A run of exposed β-strands is an awkward thing to grip. At this site, threonines, acids and lysines lie among a few hydrophobic side chains, with a tyrosine on a nearby loop, and any polar group that a binder covers needs a partner to replace the water it loses. The target is a YgdI/YgdR-like SH3-like domain-containing lipoprotein from Enterobacteriaceae, and the binder is a nanobody. All structures here, and all verdicts on whether a change strengthens, weakens or maintains binding, are computed rather than measured.

Target: MKKAHIFASLSFVTLLLTGCTTTYVMTTTSGSTIETQGKPEQDPGTGLTKYADAYGYHRVIKSSDVKQIDKGKTVLTW

Starting nanobody: EVQLVESGGGVVQPGGSLRLSCVASRITVEKNIMAWYRQTPGNQRDWLATITISGYKNYADSVKGRFTVSRDNAKNTVYLQMNSLRPEDTALYYCRDDRHNYWGQGTLVTVSS

Residues are numbered sequentially along each chain, not by an antibody scheme. Each mutant is built on the running best, initially the starting nanobody, and compared with it.

## Mutant 1: T52Y

The binder's Thr52, in CDR2, hydrogen-bonds to target Glu35 and rests against it. After T52Y, the predicted affinity is lower, and the change is dropped. No reliable pose emerges. Tyrosine keeps a hydroxyl but carries it much farther from the backbone, probably overshooting the carboxylate.

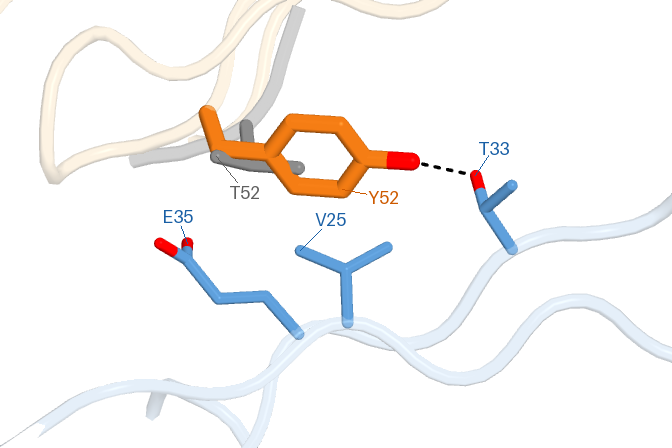
T52Y near target Val25, Thr33 and Glu35, with the old side chain gray, the new one orange and the target's residues blue. Throughout, dashed lines are the polar contacts of just the one model drawn; the text follows the consensus of the predictions, so the two can differ.

## Mutant 2: E30P and I33F

In the binder's CDR1, Glu30 has no lasting target contact, while the backbone of Ile33 hydrogen-bonds to target Tyr55. Predicted binding with E30P and I33F worsens, so neither is kept. The placement of the binder is uncertain. Proline may distort the loop or phenylalanine may crowd the interface, and this mutant cannot separate the two.

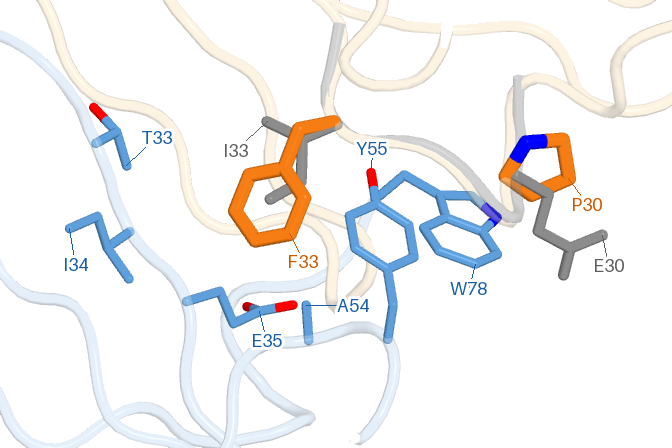
E30P and I33F laid onto the earlier pose, near target Thr33, Ile34, Glu35 and Tyr55.

## Mutant 3: I53L, S54T and G55D

In CDR2, Ile53 leans on target Tyr55 and makes a backbone hydrogen bond to target Glu35. The binder's Ser54 bonds to Glu35 through both backbone and side chain, and its Gly55 has no steady partner. Introducing I53L, S54T and G55D raises the predicted affinity, giving a new running best.

Leu53 keeps the old contacts and also reaches target Ala54. Thr54 retains the bonds to Glu35, packs against it and adds a backbone bond to target Lys73, which the binder's Asp55 just brushes. A snugger fit around Glu35 and the target's loop is a plausible reason, though no single change can take the credit.

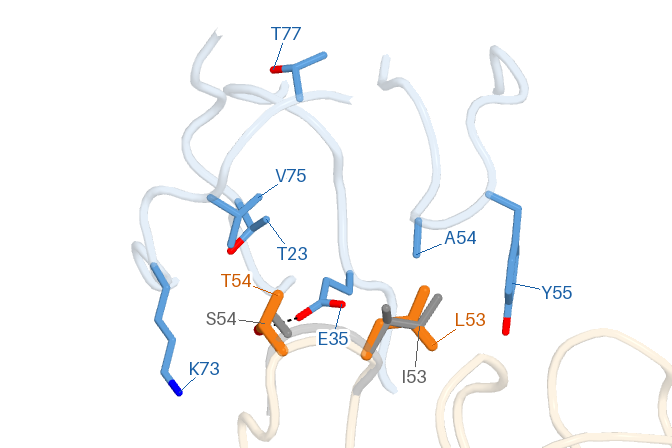
I53L and S54T beside target Glu35, Ala54, Tyr55 and Lys73.

## Mutant 4: I33Y and L53D

The binder's Ile33 bonds to target Tyr55 through its backbone, while Leu53 covers target Ala54 and Tyr55 and makes a backbone bond to Glu35. Against the running best, the I33Y and L53D mutant has far lower computed affinity and is discarded. It yields no trustworthy complex. Aspartate would swap a hydrophobic contact for a negative charge near Glu35, although the bulky tyrosine could also be responsible.

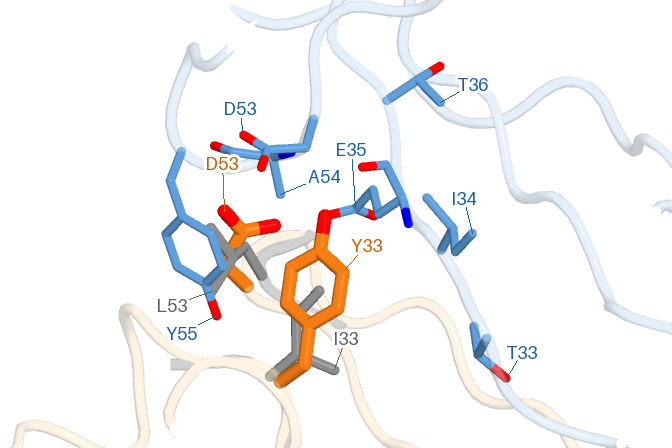
I33Y and L53D overlaid on the earlier pose, near target Glu35, Ala54 and Tyr55.

## Mutant 5: N32T and Y56F

Asn32 in CDR1 grazes target Tyr55. Tyr56 in CDR2 lies on target Val25 and hydrogen-bonds to target Asp70. In the modelled complex, N32T with Y56F enhances affinity, and both are carried forward.

Thr32 still only grazes Tyr55, but the binder's Ile33 now packs against that ring. Phe56 rests on Val25 and Asp70. The hydrogen bond to Asp70 therefore seems dispensable, though the gain could come from either change.

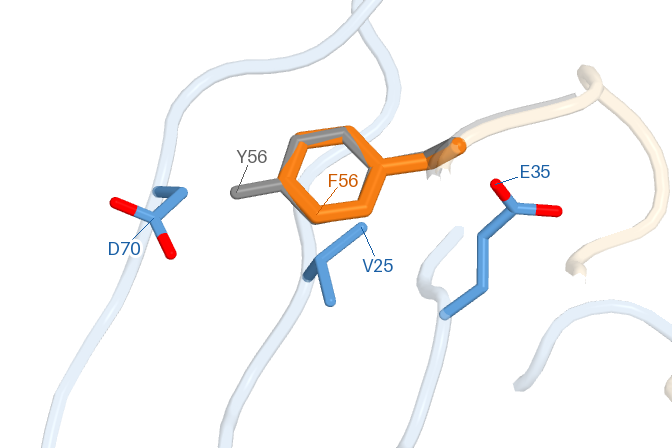
Y56F with target Val25, Glu35 and Asp70.

## Mutant 6: L53G

The binder's Leu53 sits against target Ala54 and Tyr55, its backbone bonded to Glu35. Per the model, L53G probably lowers affinity sharply, so leucine stays. No convincing binding geometry is found. Glycine removes the hydrophobic contact and may loosen the stretch of CDR2 that holds Glu35.

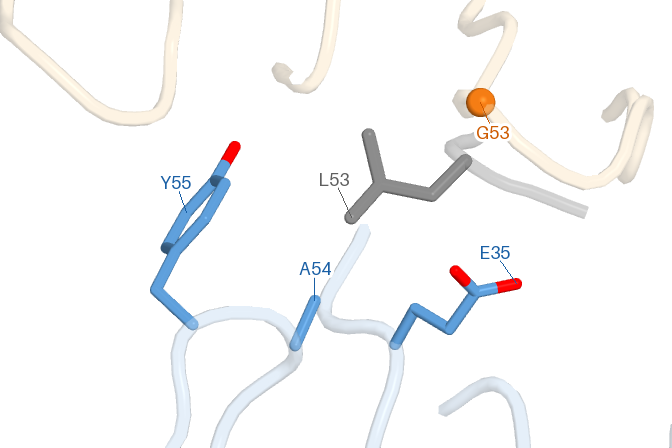
L53G placed on the earlier pose, with target Glu35, Ala54 and Tyr55.

## Mutant 7: T50R and T52M

In CDR2, Thr50 touches and hydrogen-bonds to target Thr33, and Thr52 does the same with target Glu35. After T50R and T52M, the expected affinity is much lower, and both are rejected. The model cannot settle on a pose. Long side chains replace short hydroxyl-bearing ones close to the target's strand, and either could prevent a close approach.

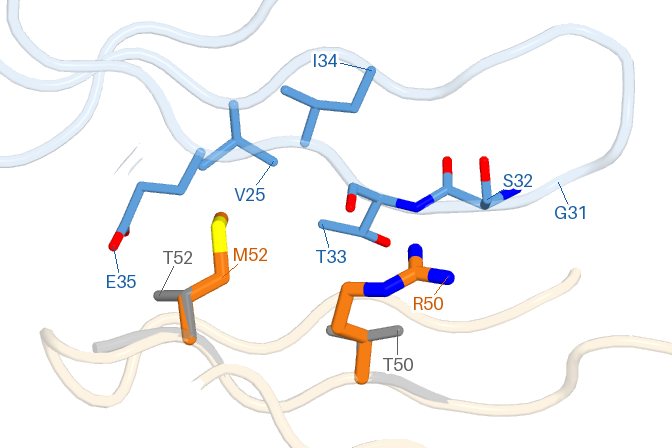
T50R and T52M superposed on the earlier pose, near target Gly31, Thr33 and Glu35.

## Mutant 8: I33Y and N58L

The binder's Ile33 now meets target Tyr55 through both packing and a backbone bond. Asn58, in CDR2, hydrogen-bonds to target Thr27 and Thr33. Modelled binding with I33Y and N58L worsens greatly, leaving the running best as it is. The mutant has no dependable pose. Leucine cannot replace the amide's bonds to the threonines, and tyrosine may again be too large, but neither effect is isolated.

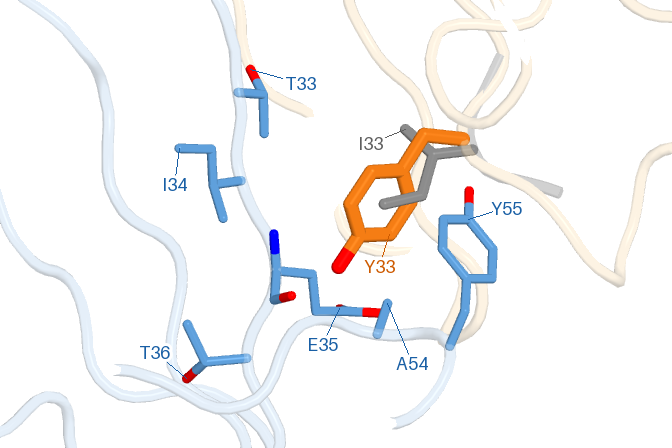
I33Y set on the earlier pose, near target Thr33, Ile34, Glu35 and Tyr55.

## Mutant 9: T50S

The binder's Thr50 presses on target Thr33 and hydrogen-bonds to it. Introducing T50S raises the computed affinity, and this mutant becomes the running best.

Ser50 preserves both interactions. Meanwhile the binder's Ile33 gives up its packing on target Tyr55 and settles against target Thr33, Ile34 and Glu35. Removing a methyl group may let this strand sit closer while sparing the useful hydroxyl.

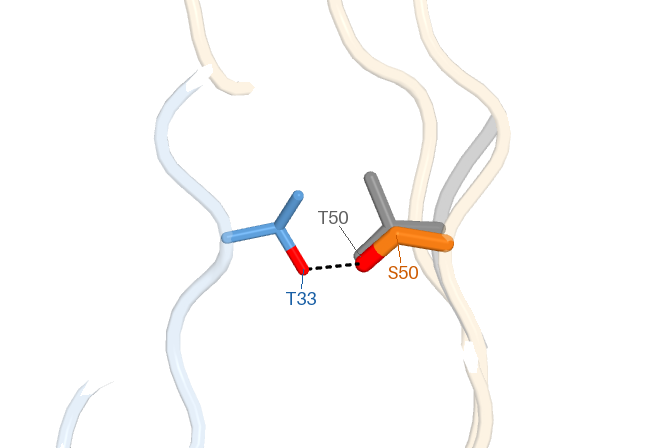
T50S next to target Thr33.

## Mutant 10: L53M

Leu53 of the binder still contacts target Ala54 and Tyr55, with a backbone bond to Glu35. Relative to the running best, L53M has far lower predicted affinity and is not kept. Its position on the target is unresolved. Methionine is hydrophobic too, so the spot may need the compact, branched shape that leucine and isoleucine share.

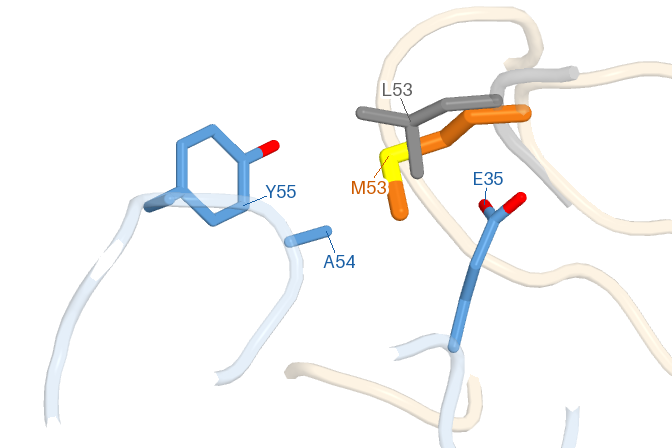
L53M with target Glu35, Ala54 and Tyr55.

## Mutant 11: F56I

The binder's Phe56 lies across target Val25 and Asp70. For the modelled complex, F56I is a strongly affinity-reducing change, so phenylalanine remains. No credible pose results. Tyrosine and phenylalanine both offer a flat ring of similar reach, and the shorter, β-branched isoleucine probably cannot cover the same surface.

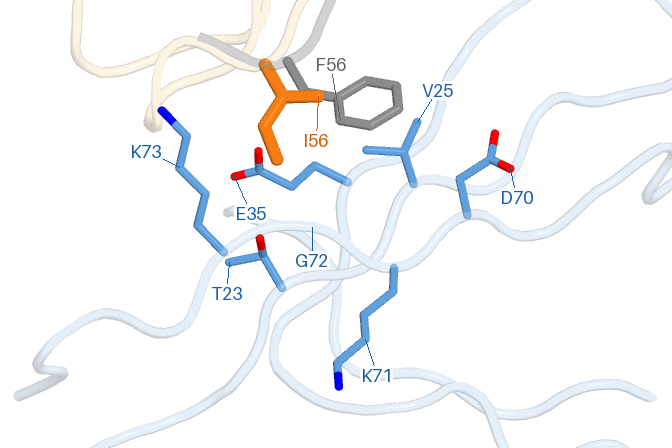
F56I near target Val25, Glu35 and Asp70.

## Mutant 12: I33V, L53K and D55W

The binder's Ile33 lines target Thr33, Ile34 and Glu35 and keeps its backbone bond to target Tyr55. Leu53 touches target Ala54 and Tyr55 and bonds to Glu35, while the binder's Asp55 skims target Lys73. According to the model, I33V, L53K and D55W together probably cut affinity severely, and all are dropped. The complex is too uncertain to read. Reduced packing from valine, a charge at a hydrophobic contact and the bulk of tryptophan are all candidate causes.

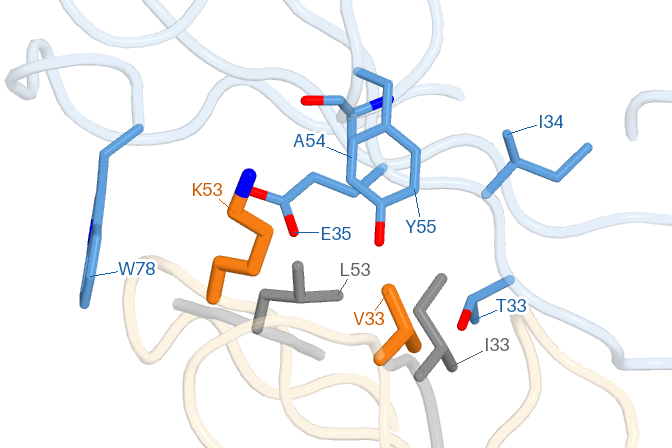
I33V and L53K near target Thr33, Ile34, Glu35, Ala54 and Tyr55.

## Mutant 13: L53I and T54R

The binder's Leu53 rests on target Ala54 and Tyr55 and bonds to Glu35 through its backbone. Its neighbour Thr54 packs against Glu35, hydrogen-bonds to it and makes a backbone bond to target Lys73. After L53I and T54R, the predicted affinity is far lower, and the pair is set aside. No clear binding mode appears. The starting design accommodates Ile53, so suspicion falls mainly on arginine, which replaces a short hydroxyl with a long cation.

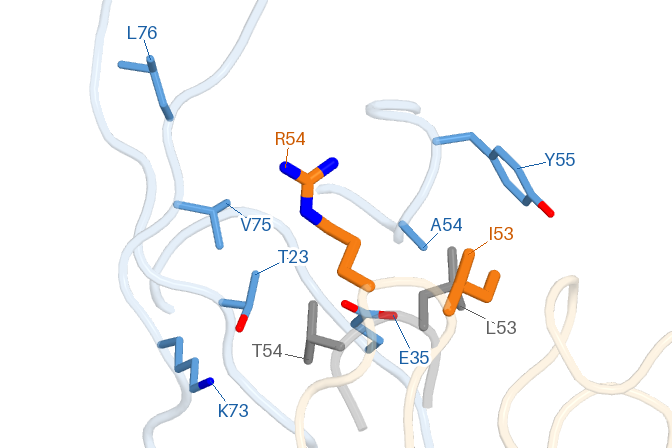
L53I and T54R near target Glu35, Ala54, Tyr55 and Lys73.

## Mutant 14: T54V and F56W

The binder's Thr54 links target Glu35 and Lys73, and Phe56 covers target Val25 and Asp70. Computed binding with T54V and F56W worsens steeply, so the running best stands. The binder cannot be placed with confidence. Valine has threonine's shape without the hydroxyl for Glu35, and tryptophan may overfill the space used by phenylalanine. Either could account for the loss.

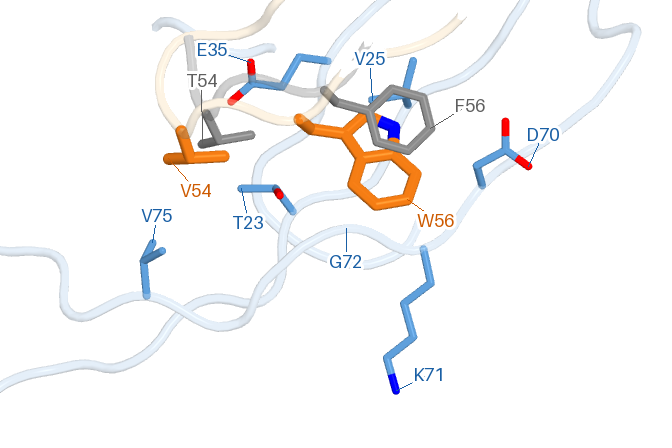
T54V and F56W near target Val25, Glu35 and Asp70.

## Mutant 15: T54K

Thr54 of the binder hydrogen-bonds to target Glu35, lies against it and reaches target Lys73 through its backbone. Introducing T54K greatly lowers the expected affinity, and threonine is retained. There is no reliable pose to inspect. Lysine might look like a natural partner for glutamate, but it is probably too long and brings positive charge near Lys73. Together with the arginine and valine mutants, this suggests a need for a small hydroxyl-bearing residue.

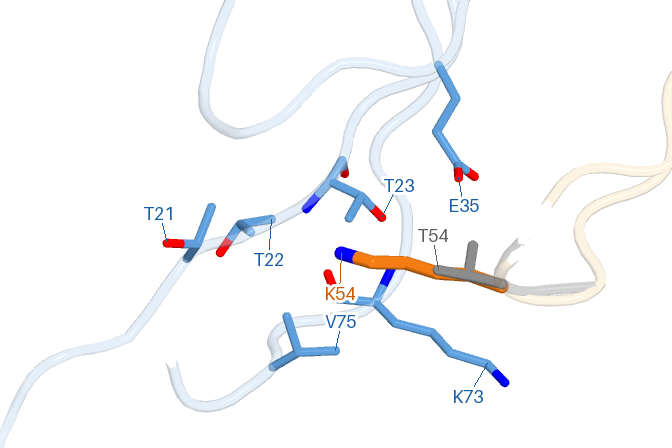
T54K mapped onto the earlier pose, near target Thr23, Glu35 and Lys73.

## Mutant 16: T28I

Thr28, in the binder's CDR1, makes no persistent contact with the target. Compared with the running best, T28I has higher predicted affinity and is adopted. Ile28 has no steady target contact either, so the contacts do not explain the gain. An indirect effect on the loop's shape is possible.

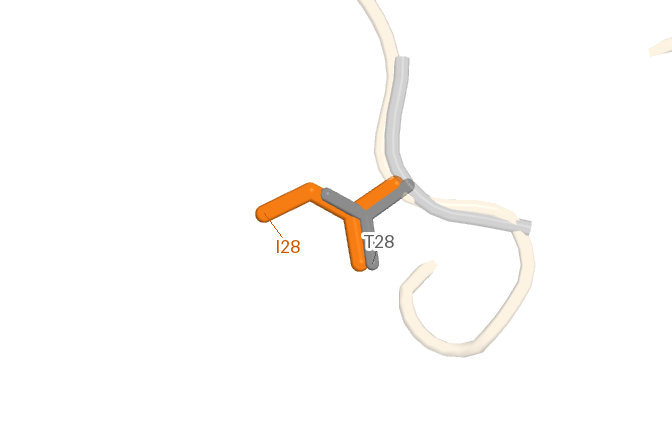
T28I, with no target residue close enough to be drawn.

## Mutant 17: T32P, I33F and R99W

The binder's Thr32 lightly touches target Tyr55, its Ile33 lies along target Thr33 to Glu35 with a backbone bond to Tyr55, and Arg99 in CDR3 packs against Tyr55. In the computed complex, T32P, I33F and R99W together reduce affinity heavily, and none is kept. The pose is indeterminate. Proline may bend CDR1, or the new rings may crowd the area around Tyr55.

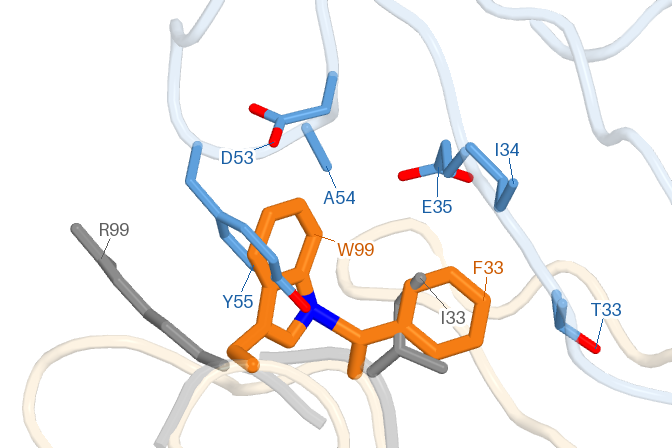
T32P's companions I33F and R99W laid onto the earlier pose, near target Ile34, Glu35 and Tyr55.

## What the target wants

The best design overall is mutant 16, which carries T28I, N32T, T50S, I53L, S54T, G55D and Y56F. It has a confidently modelled interface and is predicted to bind far better than the starting nanobody.

Final nanobody: EVQLVESGGGVVQPGGSLRLSCVASRIIVEKTIMAWYRQTPGNQRDWLASITLTDFKNYADSVKGRFTVSRDNAKNTVYLQMNSLRPEDTALYYCRDDRHNYWGQGTLVTVSS

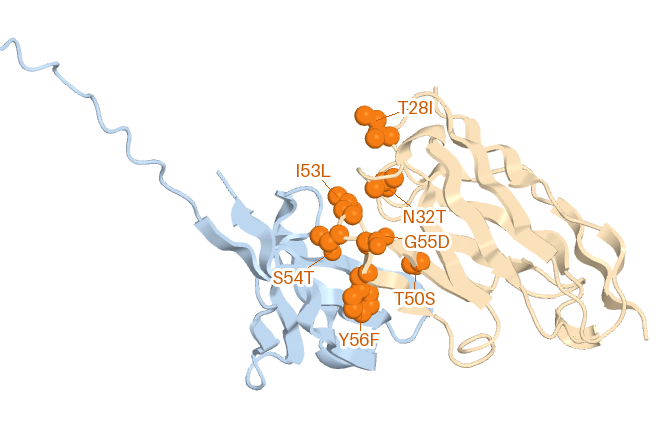
The final complex, with the target pale blue, the binder pale orange and side chains that differ from the start as orange spheres.

The predictions favor short polar side chains where CDR2 meets the target's strands. The binder's Thr52 and Thr54 hydrogen-bond to target Glu35, Ser50 to target Thr33, and Asn58 to target Thr27 and Thr33. Beside them, the predictions favor hydrophobic groups of particular shapes: a branched Leu53 against target Ala54 and Tyr55, a flat Phe56 over target Val25 and Asp70, and Ile33 along target Thr33 to Glu35.

At the edges, the binder's Asp98 hydrogen-bonds to target Tyr55 and Arg99 packs against it. From the framework, Trp47 rests on target Thr27 and Gly31, and Asp61 forms a salt bridge with target Lys67. None of these positions is tested alone.

The clearest things to avoid in the binder, by prediction, are tyrosine at 52, glycine or methionine at 53, lysine at 54 and isoleucine at 56. Aromatics at 33, arginine at 50, leucine at 58 and prolines in CDR1 also fare poorly, though only in combination with other changes. Overall, the predictions favor small adjustments that preserve the hydroxyls facing target Thr33 and Glu35 and refine the packing around them.